Substitutions in a minibinder directed at a DUF1905 domain

The binder covered a surface of aromatic-rich β-strands and flanking loops on a DUF1905 domain-containing protein from the Terrabacteria group. All structures were models of the target–binder complex, and all binding outcomes were predicted from them rather than measured.

Target sequence: MAAGDVVRPGLGGEPVGLEFSGEVFEWRGPAPFYFVTVPQEESRLIKSVSSLLTYGWGVIPVRVRIGKTEWKTSLFPKDGLYLLPLKDKVREAESLGEGDTVMVRLEFP

Starting design, a four-helix minibinder of 79 residues: QIEESREEMIEMAATAMLMLLWYARAGEPPDKDAQAALKALQKVKKNDLDMFNKAVEFYKDTFGEKNYQKLLEYIKKNI

In silico complex, binder last:
Amino acid sequence: MAAGDVVRPGLGGEPVGLEFSGEVFEWRGPAPFYFVTVPQEESRLIKSVSSLLTYGWGVIPVRVRIGKTEWKTSLFPKDGLYLLPLKDKVREAESLGEGDTVMVRLEFP
Amino acid sequence: QIEESREEMIEMAATAMLMLLWYARAGEPPDKDAQAALKALQKVKKNDLDMFNKAVEFYKDTFGEKNYQKLLEYIKKNI
């Protein structure tokens, strides 16, 4: 993988995964949302299989790990890329702010 | 299996709410995915109010109190 790793299912049914590095950005202060952009190559991969992952909602359910935190959320599509919304408790636990670079691991259902 | 799918749908619904709020706050027309999400949320609210309410609570837990109040305003006007 040029920009990330994919964990493929084996005979034991391991989850499909993707790993990438992304920058945290803030959108709309003073009550902002925080996101990590899924890079272009990984976004194209996710889009190519999105019909297998979505329930007609347009968003992609994922299990996410950053540092020592893990949670469930969904990616939403925007401008040809996917955005990963960050949970407030995760940002606080991992001390994340705008401009920080983080390693993200995604697992798909 | 069915219970896991329902939890996924609740989480997907909350993210769809965030996506719709993004378009509303940006002043941008919703794209095809956002339009589909709006229709899906309207159906969930009409047909499964428990799931809708759980998605709102998931949103609050995930994105914080200030963003929750903005969501409530959006729902009153649009959903």

Each candidate was made from the current lead, initially the starting design, and compared with it. Mutations were carried forward only where stated.

Carrying p.Leu18Lys, the first candidate was predicted to be a weaker binder than the starting design. Leu18, in binder helix 1, had rested against target Phe33, Phe35, Phe76 and Pro85. The mutant could not be placed reliably, plausibly because this nonpolar patch offered nothing to offset a buried charge.

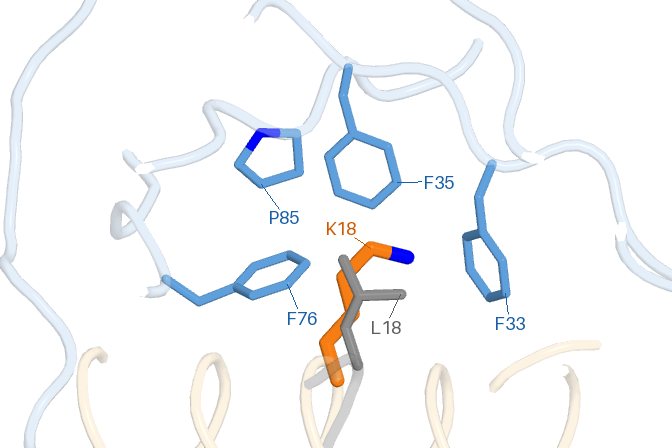
The p.Leu18Lys site with target Phe33, Phe35, Phe76 and Pro85, showing the old side chain in gray, the new one in orange and target residues in blue. Each close-up shows one of several predicted models, with close polar atoms joined by dashes; only those that persist from model to model count as bonds in the text.

Should the binder carry p.Met19Glu, its affinity was expected to fall sharply. Met19, in helix 1, had lain against target Phe76 and Pro77, probably poor partners for a carboxylate. No dependable binding mode emerged for the mutant.

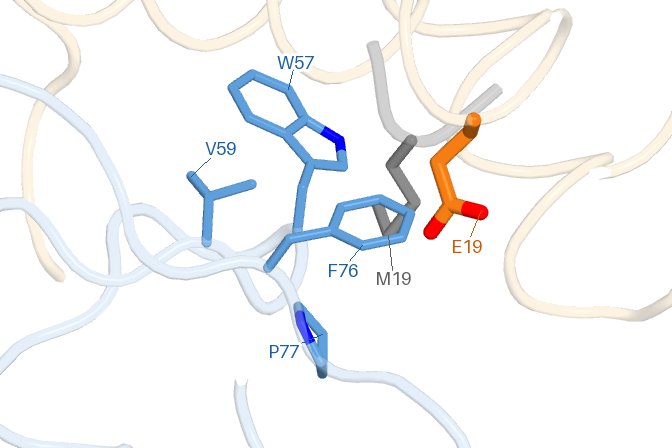
The p.Met19Glu site with target Trp57, Val59, Phe76 and Pro77.

As far as predicted binding went, p.Trp22Val was highly beneficial, and this candidate became the current lead. In helix 1, the tryptophan had contacted target Phe25, Trp27, Phe35, Phe76, Lys78 and Leu83, whereas valine met Trp27, Phe33 and Lys78. A compact hydrophobic group may have let the helix settle better among the target's rings.

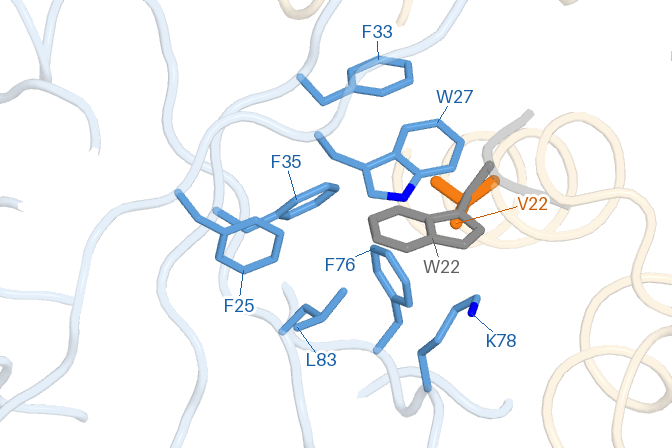
The p.Trp22Val site with target Phe25, Trp27, Phe33, Phe35, Phe76, Lys78 and Leu83.

Were the binder to take on p.Met19Leu, the computed result would be a large loss of binding. Leucine kept the contact with target Phe76 but not Pro77, while binder Thr62 gained a backbone hydrogen bond to target Asp88. Hydrophobicity alone seemed insufficient at position 19, where branching may have fitted poorly.

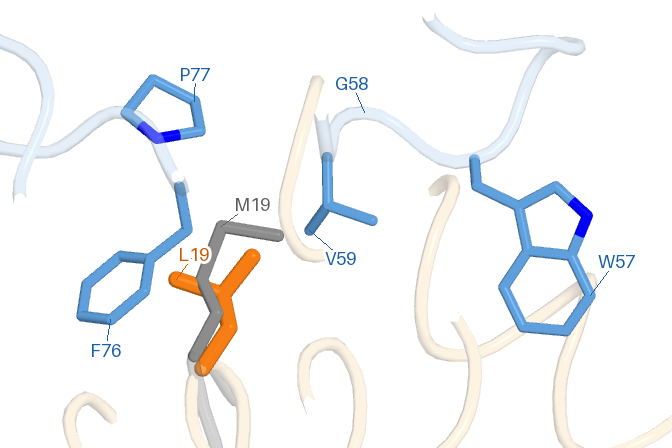
The p.Met19Leu site with target Trp57, Val59, Phe76 and Pro77.

According to the prediction, p.Phe63Leu with p.Lys66Val made the binder much worse at holding the target. Phe63 in helix 3 had contacted target Phe33 and Pro85, and Lys66 in helix 4 had reached target Pro30 and Ala31. Both side chains became smaller, but the mutant's placement was uncertain and their effects could not be separated.

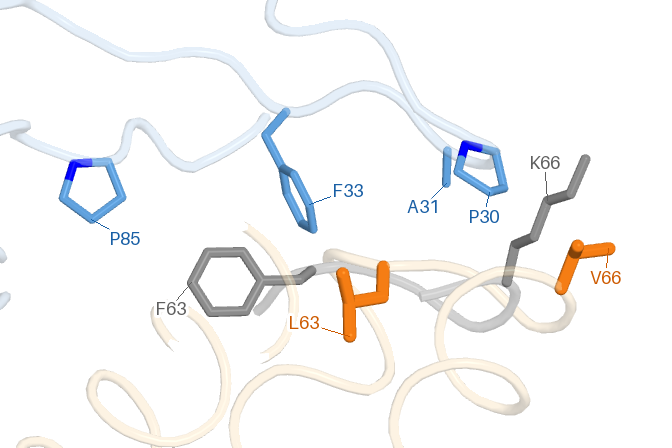
The p.Phe63Leu and p.Lys66Val variant laid onto the earlier pose, with target Pro30, Ala31, Phe33 and Pro85.

Carrying p.Tyr59Lys and p.Lys70Thr, the binder was predicted to be far weaker than the current lead. Position 59, in helix 3, exchanged a glancing contact with target Phe33 for one with Thr73, and position 70, in helix 4, nearly lost hold of target Pro30. Binder Asn67 gained a hydrogen bond to the target Pro32 backbone, but binder Phe63 left target Pro85. Neither mutation could be blamed individually.

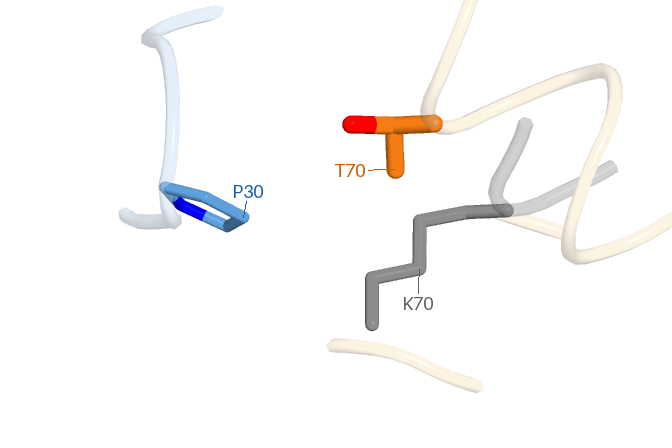
The p.Lys70Thr site with target Pro30.

Should the binder carry p.Asp33Leu, a steep fall in affinity was expected. Both side chains at this helix 2 position touched target Gly58 and Pro77, and binder Thr62 and Asn67 even gained hydrogen bonds to the target backbone. The contacts did not explain the loss.

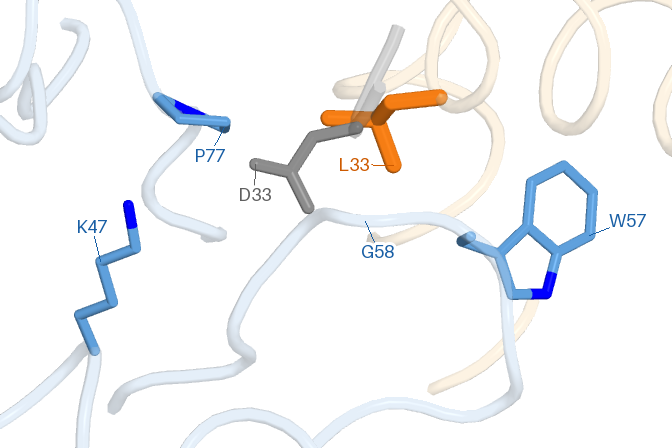
The p.Asp33Leu site with target Lys47, Trp57, Gly58 and Pro77.

For modelled binding, p.Lys70Glu was strongly beneficial, and it joined Val22 in the current lead. Glutamate lay against target Pro30, as lysine had. Elsewhere, binder Leu21 reached target Phe33, and binder Arg25 gained a hydrogen bond to the target Trp27 backbone and a contact with Arg28. Binder Met19 and Phe63 left target Pro77 and Pro85, respectively. The charge reversal may therefore have acted indirectly, by shifting how the binder sat.

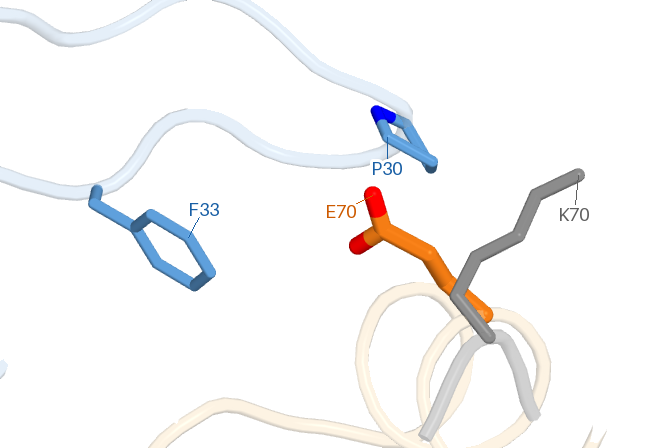
The p.Lys70Glu site with target Pro30 and Phe33.

Were the binder to take on p.Thr15Met, a large loss of binding would be expected. Threonine, in helix 1, had touched target Val59 and Ser74, and methionine kept only Ser74. One turn away, binder Glu11 lost its hydrogen bonds to target Ser74 and its contact with Thr73, suggesting that the longer side chain disturbed a close fit.

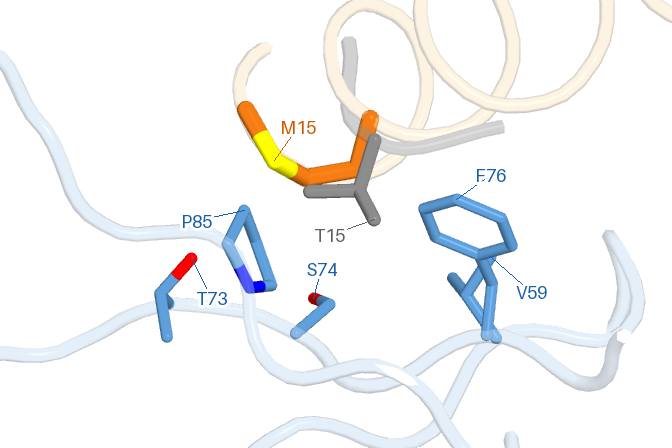
The p.Thr15Met site with target Val59, Thr73, Ser74, Phe76 and Pro85.

According to the prediction, p.Arg25Glu left the binder far less able to hold the target. From helix 1, arginine had hydrogen-bonded to the backbone of target Trp27, Arg28 and Ala31 while lying along Trp27, Arg28, Gly29 and Phe33. Glutamate made only a hydrogen bond to Trp27. Its shorter side chain cannot donate hydrogen bonds to backbone carbonyls, a likely reason for the loss.

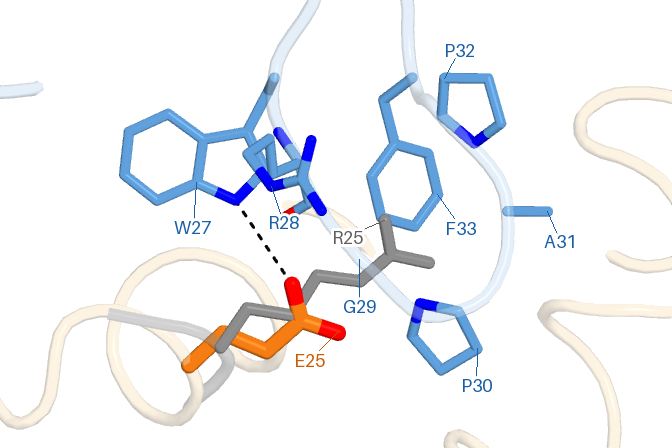
The p.Arg25Glu site with target Trp27 through Phe33.

Carrying p.Tyr59Thr, the binder was modelled as weaker than the current lead. Binder Tyr59 had by now settled against target Phe33, whereas threonine made no consistent target contact. Binder Lys66 and Glu70 also left target Pro30, so the ring may have helped to position helix 4.

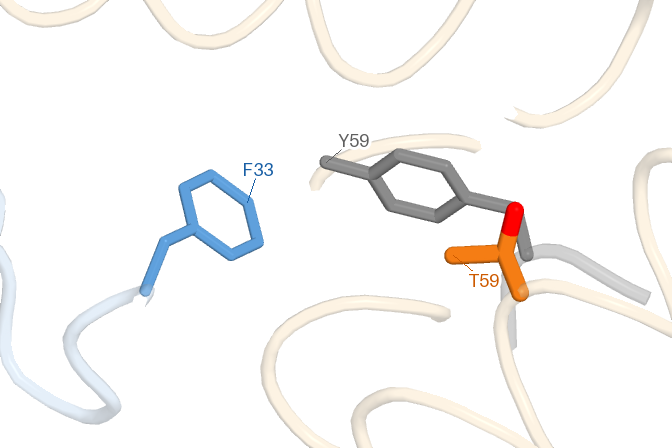
The p.Tyr59Thr site with target Phe33.

Should the binder carry p.Arg25Ile, its affinity was predicted to drop greatly. Isoleucine still touched target Trp27 and Phe33 but made none of arginine's hydrogen bonds to the backbone. As with glutamate, binder Leu21 and Val22 parted from target Phe33. Nonpolar contact apparently could not replace the polar anchor.

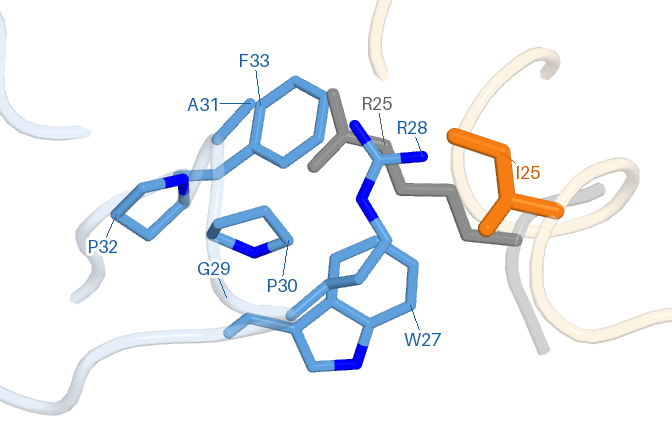
The p.Arg25Ile site with target Trp27 through Phe33.

As far as computed binding went, p.Met19Tyr was detrimental. Methionine touched only target Phe76 in the current lead, and tyrosine added Val59, Pro77 and a hydrogen bond to the Pro77 backbone. These gains did not account for the decline, although all three replacements were consistent with a preference for a flexible, unbranched, nonpolar side chain.

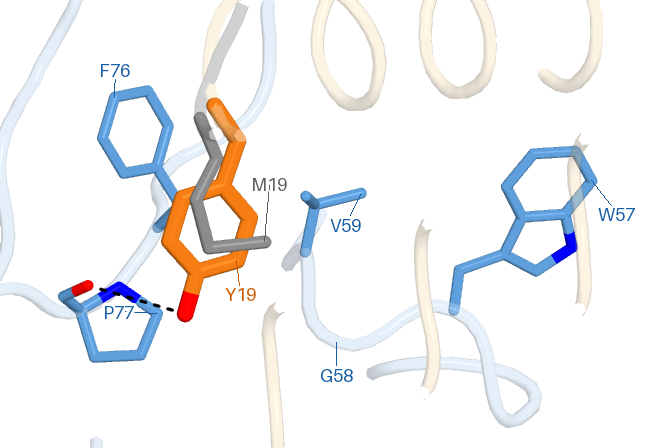
The p.Met19Tyr site with target Trp57, Val59, Phe76 and Pro77.

Were the binder to take on p.Met9His and p.Leu41Trp, the predicted result would be a severe loss of binding. Met9 in helix 1 and Leu41 in helix 2 had both pressed against target Trp57, and the double mutant found no reliable orientation. Added polarity, added bulk or both may have spoiled the fit around that ring.

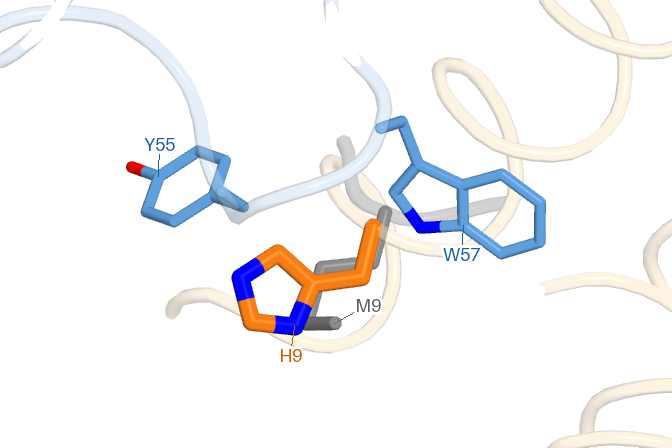
The p.Met9His site with target Tyr55 and Trp57.

According to the prediction, p.Val44Met made the binder about as good as before at holding the target, and it was not retained. Either side chain reached target Trp57 from helix 2, suggesting room for a longer hydrophobic group. A new contact between binder Ala26 and target Trp27 brought no evident benefit.

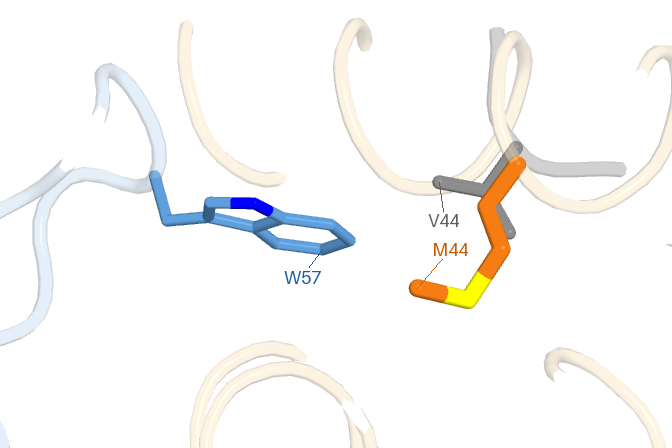
The p.Val44Met site with target Trp57.

Carrying p.Glu4Tyr and p.Phe63Tyr, the binder was predicted to be stronger than the current lead, and both mutations were kept. Glu4, in the binder's N-terminal loop, had made no lasting target contact. Tyrosine there lay against target Leu53, Tyr55, Pro61 and Pro109 and hydrogen-bonded to the Leu53 backbone. Binder Ile2 also reached target Pro109, although binder Met9 left target Trp57. Binder Phe63 had rested on target Phe33, whereas its replacement only grazed Phe33 and Pro85. The contacts pointed toward Tyr4 as the source of the gain, but neither mutation was tested alone.

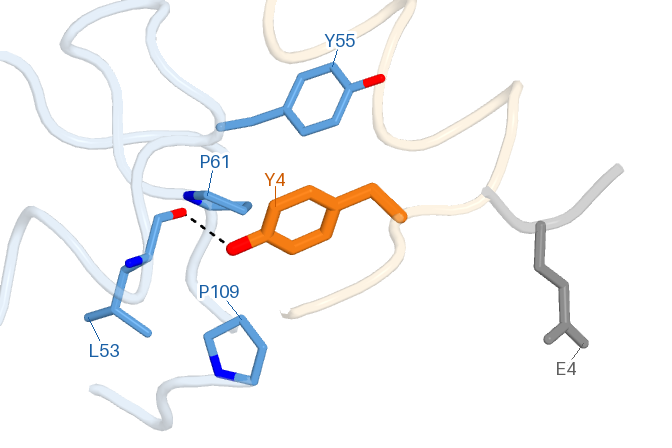
The p.Glu4Tyr site, with the old binder laid onto the new pose, beside target Leu53, Tyr55, Pro61 and Pro109.

The best design combined p.Glu4Tyr, p.Trp22Val, p.Phe63Tyr and p.Lys70Glu. Its interface was modelled with confidence, and it was predicted to bind far better than the starting design.

Final sequence: QIEYSREEMIEMAATAMLMLLVYARAGEPPDKDAQAALKALQKVKKNDLDMFNKAVEFYKDTYGEKNYQELLEYIKKNI

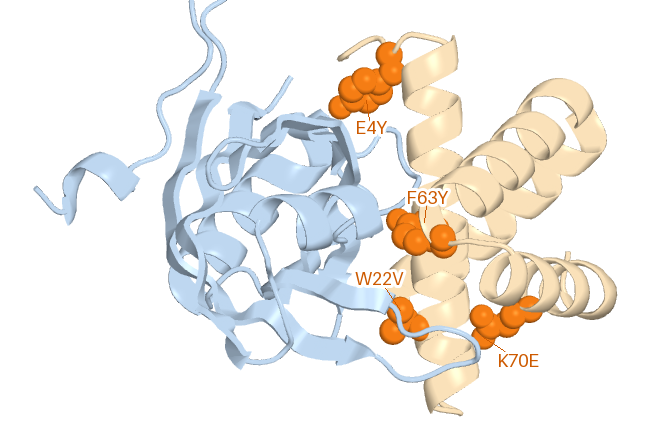
The whole final complex, with the target in pale blue, the binder in pale orange and side chains differing from the start as orange spheres.

Overall, the predictions favored a binder whose first helix carried the interface, with hydrophobic Leu18, flexible Met19 and compact Val22 against the target's aromatic strands. They favored small Thr15 beside the hydrogen bonds from binder Glu11 to target Ser74, and Arg25 to grip the target backbone between Trp27 and Ala31. Around this core, the preferred binder had Asp33, an aromatic ring at 59, Glu70, the Tyr4 and Tyr63 pair, and nonpolar residues around target Trp57, with valine or methionine acceptable at 44. The predictions disfavored charge at binder positions 18 or 19, bulk at 15 or 22, and loss of hydrogen-bond donors at 25, as well as shrinking 63 and 66 together or combining His9 with Trp41.